The target is the RGS domain of human Regulator of G-protein signaling 16, a protein that speeds GTP hydrolysis by G-protein alpha subunits. The site spans several helices and their connecting loops, where many acidic side chains surround a few exposed hydrophobic ones.

Target sequence: SFDLLLSSKNGVAAFHAFLKTEFSEENLEFWLACEEFKKIRSATKLASRAHQIFEEFICSEAPKEVNIDHETHELTRMNLQTATATCFDAAQGKTRTLMEKDSYPRFLKSPAYRDLA

Starting nanobody (VHH) sequence: QVQLVETGGGLVQPGGSLRLSCTASGFTFSRRRMNWVRQAPGKGLEWLSGIRSDGDSTYYADSVKGRFTISRDNAKNTLYLQMNSLQPDDTAVYFCAKGASFYRSSSYISLYIRYWGQGTQVTVSS

Backbone model:
């Protein structure tokens, strides 16, 4: 399952390499950044990291902009005003769903997956 | 705000060529990934090609690889698609799209692409 893939270091590495061949790796990189973000305990570091993630992946000029709908984009922008560990949860969920419904089926048919299995 | 306008479509015979253009405004075109997508009559959306902001990183769906060439002119805020060896199955409305990721599934392309042009019709018929 996709959940099992994301819980495996080898699985994530294979999937990341696959996404690079499709130029869609930013969705996985964002998801992973959000997982590490949730581990931050310092309020100062959490606020700083939240702005870094937003500038890298979310804002309209982001170099690695992920694909999320307008409502999720605006919610995430508003959440940064009081950045908490959950401020990216909606965006993270949307990018996970996109990968699961779009990229993951193709990965399962790829040589990278067969070599992993 | 964001505007994408496709031109260059038309009627062409099998084996022929067309060059599509997409003029962009309302965003920093030179910093954004761009894509071409098409929709054949009665079918879903099909991603065709993508290009990174530098113009050198280009990607193609298997169905068009070797026949289509994506390019961009950042000074003119213009995206291009050179289409060679056109066949009747290439008949479709062609769209340029602003986006960070390349989409392969027709069911998710329209859900997650936020900015589209109105499209230009390409008809390949003898």
């Amino acid at each position: 399952s996709f959940d099992l893939l994301l819980s495996s270091k080898n699985g994530v590495a294979a999937f990341h390499a696959f996404l690079k061949t499709e130029f869609s790796e930013e969705n996985l990189e964002f998801w992973l950044a959000c997982e590490e973000f949730k581990k931050i305990r310092s309020a100062t570091k959490l606020a700083s990291r939240a702005h870094q993630i937003f500038e890298e992946f979310i804002c309209s000029e982001a170099p690695k902009e992920v694909n999320i709908d307008h409502e999720t984009h605006e919610l995430t922008r508003m959440n940064l005003q009081t950045a908490t560990a959950t401020c990216f949860d909606a965006a993270q969920g949307k990018t996970r769903t996109l990968m699961e419904k779009d990229s993951y089926p193709r990965f399962l048919k790829s040589p990278a997956y067969r070599d992993l299995a | 705000q964001v505007q994408l306008v496709e031109t260059g479509g038309g009627l062409v015979q099998p084996g022929g060529s067309l060059r599509l253009s997409c003029t962009a405004s309302g965003f920093t075109f030179s910093r954004r990934r761009m894509n071409w997508v098409r929709q054949a009559p009665g079918k879903g959306l099909e991603w065709l090609s993508g290009i990174r902001s530098d113009g050198d990183s280009t990607y193609y769906a298997d169905s068009v690889k070797g026949r289509f060439t994506i390019s961009r002119d950042n000074a003119k805020n213009t995206l291009y698609l050179q289409m060679n060896s056109l066949q009747p199955d290439d008949t479709a409305v062609y769209f340029c799209a602003k986006g960070a990721s390349f989409y392969r599934s027709s069911s998710y392309i329209s859900l997650y692409i936020r900015y589209w042009g109105q499209g230009t019709q390409v008809t390949v018929s003898s």

All structures and outcomes here are computed, and none is measured. Numbering is sequential along each chain and follows no antibody scheme.

In the starting model, binder Arg32 and Arg114 form salt bridges with target Glu65, while binder Arg33 and Arg52 pair with target Glu26 and Glu25, respectively. Binder tyrosines rest against target Phe23 and Leu98. Each round applies its swaps to the working design, the best so far, and is compared with it.

## Round 1: Y103I and L111K

For this binder, Y103I with L111K is predicted to be binding-neutral. In CDR3, Tyr103 only grazes the target, whereas Ile103 settles against target Asn67 and Leu98. Binder Leu111 has no lasting contact, and Lys111 lies near target Lys94, where repulsion may offset the closer packing. Neither swap is kept.

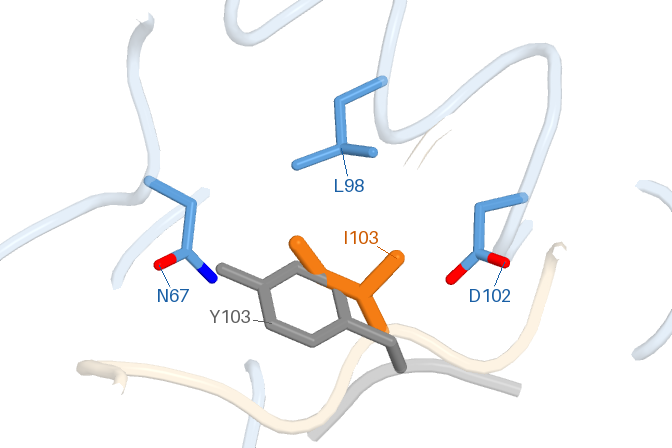
Y103I near target Asn67, Leu98 and Asp102, with the old side chain gray, the new one orange and target residues blue. Each close-up shows one of several predicted models, with close polar atoms joined by dashes; only those that persist from model to model count as bonds in the text.

## Round 2: R52M, Y103P and R104Q

R52M, Y103P and R104Q — predicted call: no difference. In CDR2, neutral Met52 gives up the salt bridge to target Glu25. In CDR3, Pro103 leaves the interface, while Gln104 meets target Glu22 and Arg106 without arginine's like charge. The pose shifts, and gains may balance losses. The working design stands.

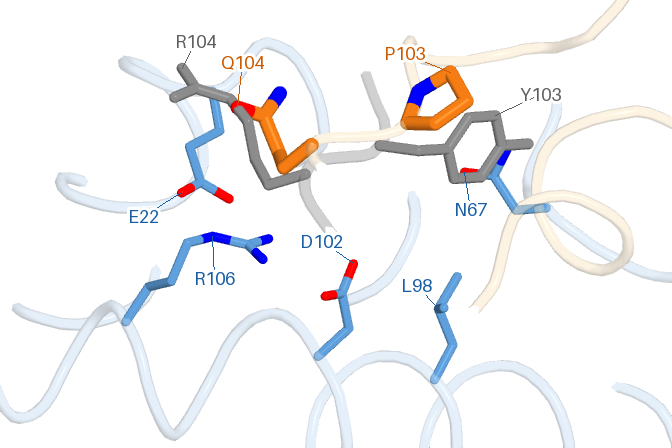
Y103P and R104Q with target Glu22, Asn67, Leu98, Asp102 and Arg106.

## Round 3: Y59M and S105H

On this prediction, Y59M with S105H would make binding no different. In CDR2, Tyr59 contacts target Phe23, and flexible Met59 also reaches Thr21 and Glu22. In CDR3, His105 leans on target Asp102, which serine only brushes. As the pose shifts, binder Arg32 loses its salt bridge to target Glu65. Neither swap carries forward.

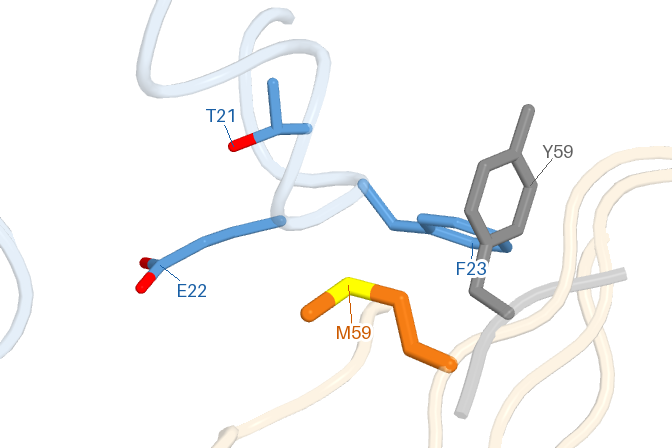
Y59M with target Thr21, Glu22 and Phe23.

## Round 4: Y59M, F102M and R114L

Together, Y59M, F102M and R114L are modelled as binding-neutral. In a shifted pose, binder position 59 moves from target Phe23 to Glu22, and CDR3 position 102 stays marginal. Uncharged Leu114, also in CDR3, cannot keep the salt bridge to target Glu65, and binder Arg33 loses its own to target Glu26. New bonds to target Glu61 may compensate. The swaps are dropped.

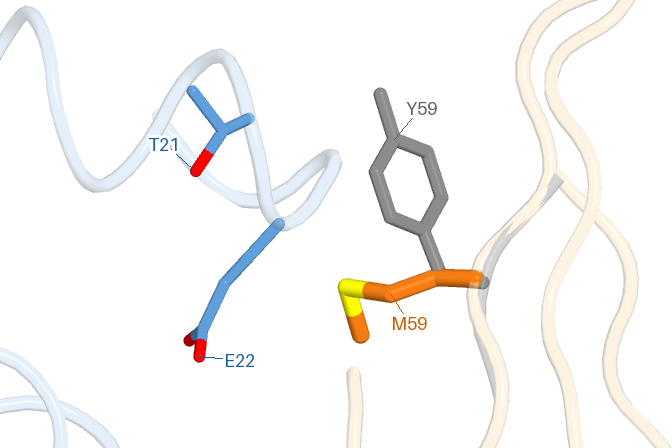
Y59M with target Thr21 and Glu22, the old binder overlaid on the new pose.

## Round 5: L111K

L111K — predicted call: slightly better. Where leucine makes no lasting contact, binder Lys111 just reaches target Asp69. Attraction between opposite charges may contribute, though so faint a contact is weak evidence. L111K enters the working design.

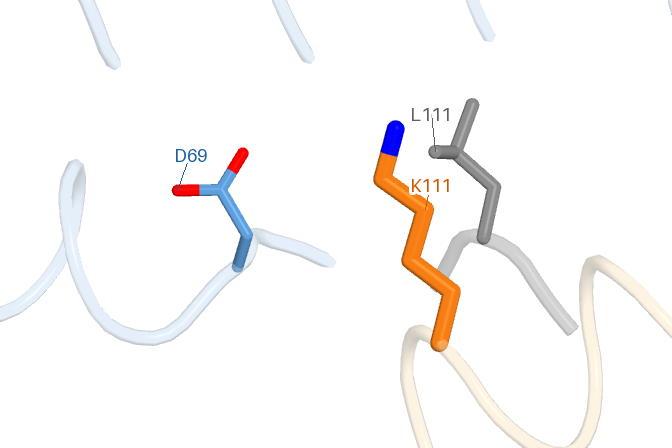
L111K with target Asp69.

## Round 6: R33Y

On this prediction, R33Y would make binding far weaker. In CDR1, Arg33 lies against target Phe23 and pairs with target Glu26. With tyrosine there, the binder can no longer be placed reliably. The ring offers packing surface but no positive charge, suggesting that arginine's combination of reach and charge anchors the complex. Arg33 stays.

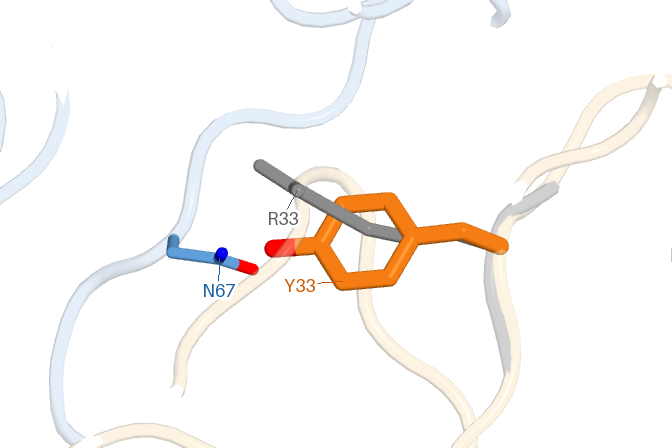
R33Y with target Asn67, the old binder overlaid on the new pose.

## Round 7: R104Y

For this binder, R104Y is predicted to hinder binding. Binder Arg104 has no persistent contact in the current working design. Tyr104 rests on target Glu22 and Arg106, and its backbone hydrogen-bonds to target Asp102. However, binder Phe102 and Tyr112 lose their packing on target Phe23 and Asn67, respectively, so accommodating the ring may disturb CDR3. The swap is discarded.

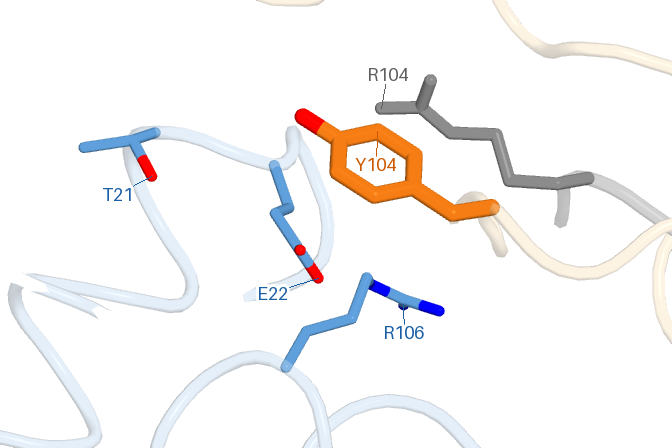
R104Y with target Thr21, Glu22 and Arg106.

## Round 8: S101G, F102R and Y103I

S101G, F102R and Y103I — predicted call: better. In CDR3, Ser101 only skims target Asn67, whereas the Gly101 backbone hydrogen-bonds to it. Binder Arg102 keeps phenylalanine's contact with target Glu22 and replaces packing on target Phe23 with a backbone-to-backbone hydrogen bond. Binder Ile103 still covers target Asn67 and Leu98, without tyrosine's hydrogen bond. The loop backbone may fit better, but no single swap can be credited. All three are kept.

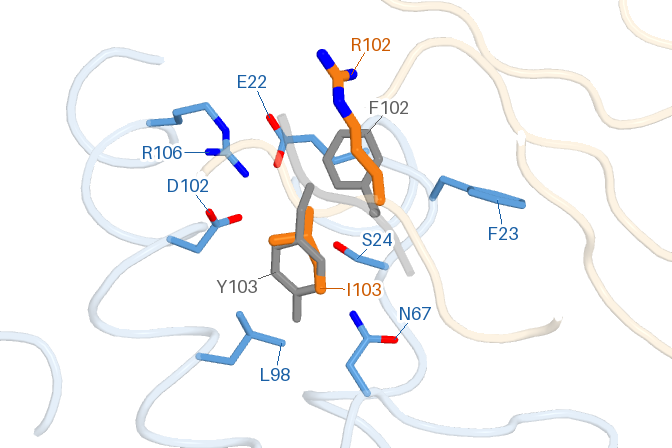
F102R and Y103I with target residues including Glu22, Phe23, Asn67 and Leu98.

## Round 9: M34V and Y112E

On this prediction, M34V with Y112E would make binding far weaker. No dependable pose emerges. Met34 in CDR1 hardly meets target Phe23, but Tyr112 in CDR3 spreads across target Asn67, Ile68, Asp69, Lys94 and Leu98. Replacing that ring with a carboxylate beside Asp69 seems the likelier cause, although Val34 could also disturb the binder's fold. Both are rejected.

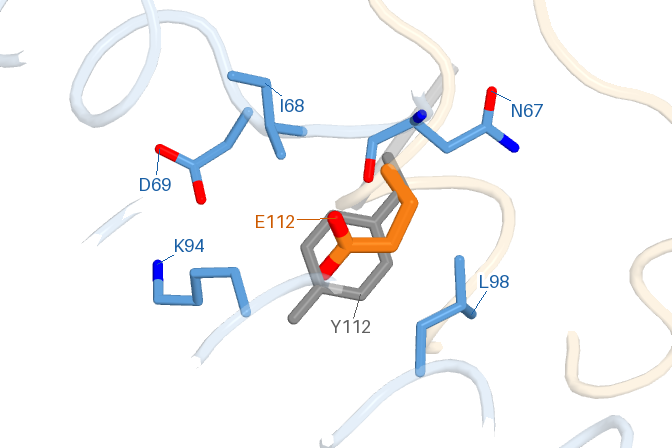
Y112E with target Asn67, Ile68, Asp69, Lys94 and Leu98.

## Round 10: R32S and Y108L

R32S with Y108L is expected to hinder binding. In CDR1, Arg32 hydrogen-bonds to the target backbone at Ser60 and Glu61 and forms a salt bridge with Glu61, while short Ser32 scarcely reaches Ser60. In CDR3, Leu108 retains tyrosine's contacts with target Leu98 and Lys101 and adds Asp102. Binder Arg33 and Arg52 also lose their packing on target Phe23. The cost cannot be assigned to either swap, and neither is kept.

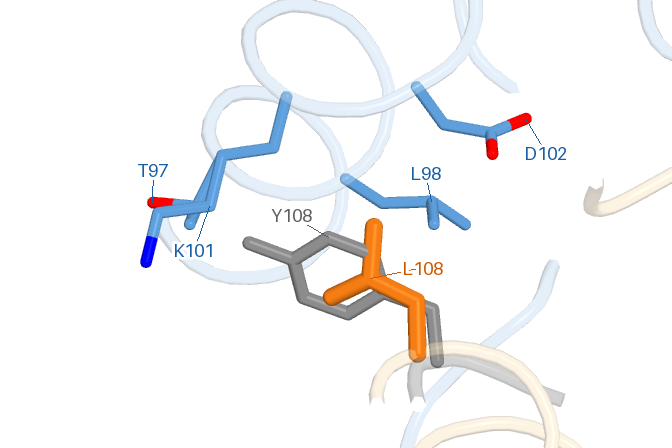
Y108L with target Thr97, Leu98, Lys101 and Asp102.

## Round 11: R32S and A100P

R32S and A100P — predicted call: no difference. Binder Ser32 again forfeits arginine's contacts. In CDR3, Pro100 extends alanine's packing on target Asn67 to Glu65 and Val66, and binder Arg114 trades a hydrogen bond with target His70 for a salt bridge with Glu65. These changes may cancel. The working design is unchanged.

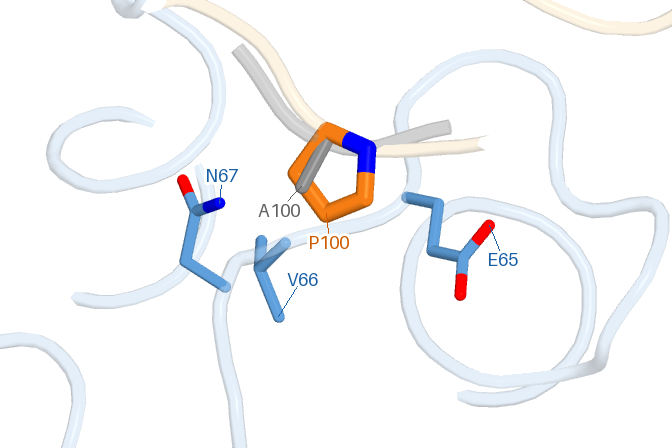
A100P with target Glu65, Val66 and Asn67.

## Round 12: R32Y and R33Y

On this prediction, R32Y with R33Y would make binding far weaker. The CDR1 arginines pair with target Glu61 and Glu26, and with neutral tyrosines the binder finds no convincing pose. R33Y alone behaves the same way in round 6, so the contribution of R32Y is unknown. Both arginines remain.

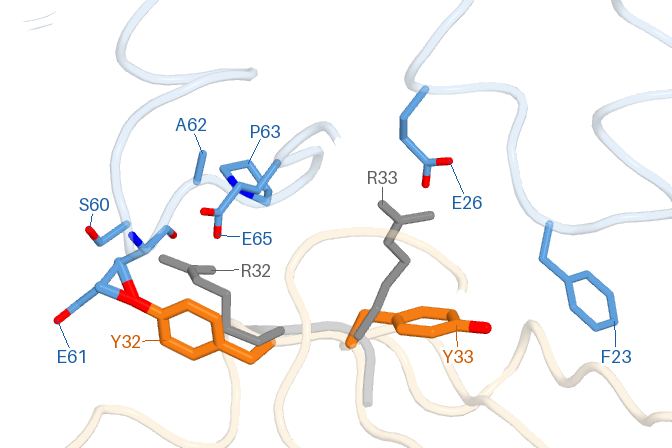
R32Y and R33Y with target residues including Phe23, Glu26, Glu61 and Glu65.

## Round 13: R32S and A100G

For this binder, R32S with A100G is predicted to help binding greatly. Binder Ser32 loses arginine's bonds to target Ser60 and Glu61. Binder Gly100 only brushes target Glu65, Val66 and Asn67, where alanine rests on Asn67. Binder Arg114 regains target Glu65, but it does so in round 11 too, so the contacts do not explain the gain.

That round differs only at position 100, which shows that glycine is favored over proline alongside Ser32, perhaps because it lets CDR3 relax. Both swaps join the working design.

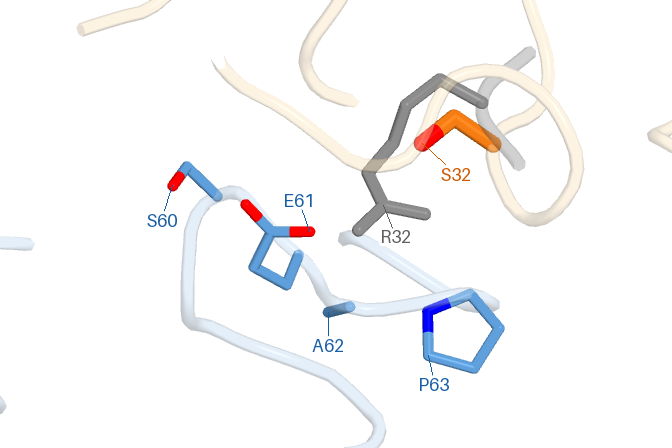
R32S with target Ser60, Glu61, Ala62 and Pro63.

## Round 14: G100Y and R102W

G100Y and R102W — predicted call: far worse. Binder Tyr100 moves from glycine's light contacts to target Asp69, His70 and His73. Binder Trp102 covers target Glu22, Phe23 and Ser24 but lacks arginine's backbone bond to Phe23. The pose shifts, and binder Arg33 loses its packing on target Phe23 and Glu26. The added bulk may pry this anchor loose. Neither swap is kept.

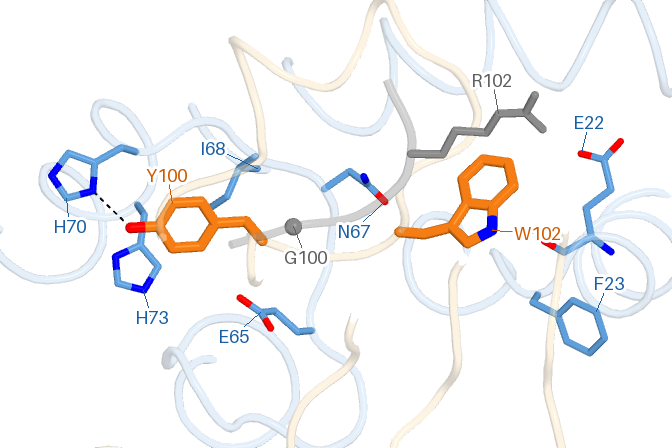
G100Y and R102W with target residues including Glu22, Phe23, His70 and His73, the old binder overlaid on the new pose.

## Round 15: R33H, R102H and R114V

On this prediction, R33H, R102H and R114V would make binding far weaker. Binder His33 hydrogen-bonds to target Glu26 in place of a salt bridge, and binder His102 loses the backbone bond to target Phe23. Binder Val114 still meets target Asp69 and His70 but gives up Glu65, Ile68 and His73. Shorter, largely uncharged side chains probably suit this acidic surface less well, though their separate effects are unresolved. The arginines stay.

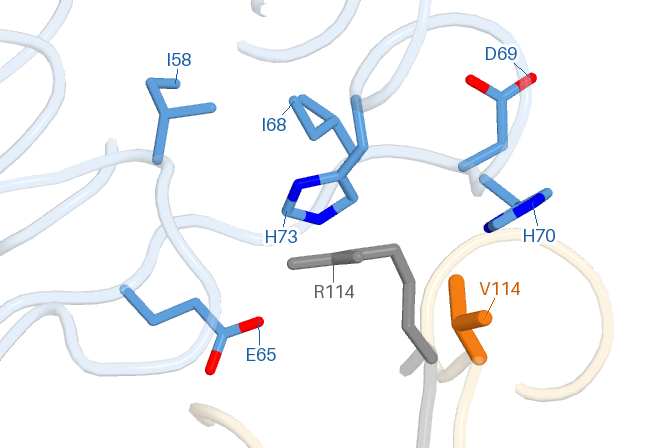
R114V with target Ile58, Glu65, Ile68, Asp69, His70 and His73.

## Round 16: R31K

For this binder, R31K is modelled as binding-neutral. This CDR1 position is peripheral: arginine grazes target Pro63, and lysine, with the same charge, grazes Ala62 as well. Elsewhere, binder Arg104 no longer holds its charge close to target Arg106. The swap is not adopted.

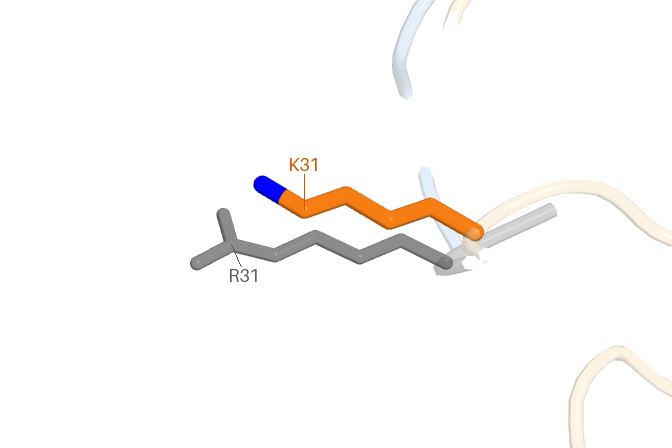
R31K, with no target residue near enough to draw.

## Round 17: R31K and R104K

R31K and R104K — predicted call: better. Binder Lys31 is again peripheral. Binder Lys104 keeps the backbone hydrogen bond to target Asp102 but sheds arginine's contact with positively charged target Arg106. Since R31K alone is neutral, the gain points to R104K, at least alongside Lys31. Reduced repulsion may contribute, but round 16 removes the same close charge without benefit. Both swaps are kept.

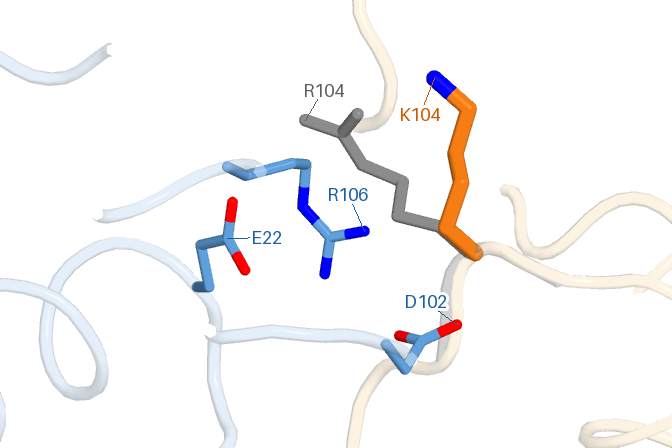
R104K with target Glu22, Asp102 and Arg106.

## The final design and what the target favors

The best design comes from round 17 and carries R31K, R32S, A100G, S101G, F102R, Y103I, R104K and L111K. It is predicted to bind far better than the start, with a confidently modelled interface.

Final sequence: QVQLVETGGGLVQPGGSLRLSCTASGFTFSKSRMNWVRQAPGKGLEWLSGIRSDGDSTYYADSVKGRFTISRDNAKNTLYLQMNSLQPDDTAVYFCAKGGGRIKSSSYISKYIRYWGQGTQVTVSS

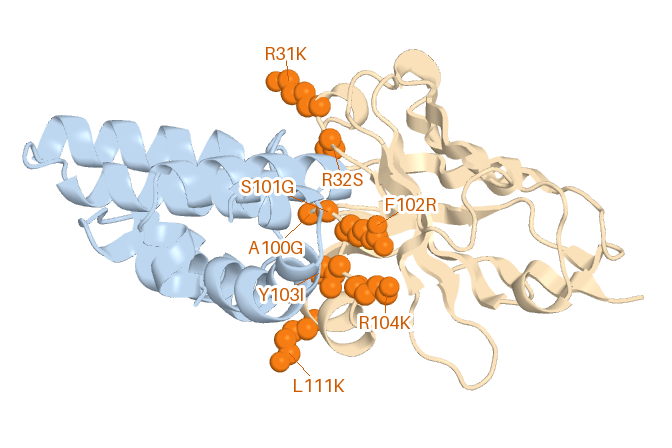
The whole final complex, with the target pale blue, the binder pale orange and side chains that differ from the start as orange spheres.

The predictions favor long, positive side chains facing the target's glutamates. Binder Arg33, which engages target Phe23 and Glu26, is the best supported. Binder Arg52 pairs with target Glu25 and Glu26, and binder Lys98 with target Glu65. Around target Leu98, the favored design places hydrophobic Ile103 and aromatic Tyr108 and Tyr112, while its Arg114 lies along target Ile68, Asp69, His70 and His73.

In CDR3, the predictions favor glycines at 100 and 101 followed by Arg102, a stretch whose backbone hydrogen-bonds to target Asn67 and Phe23. They also prefer lysine at binder position 104 and, slightly, at 111. They argue against replacing Arg33, against tyrosine at 104 and, from combined swaps only, against an acid at 112 or bulky rings at 100 and 102. Added contacts alone are a poor guide, especially when they displace existing ones on target Phe23.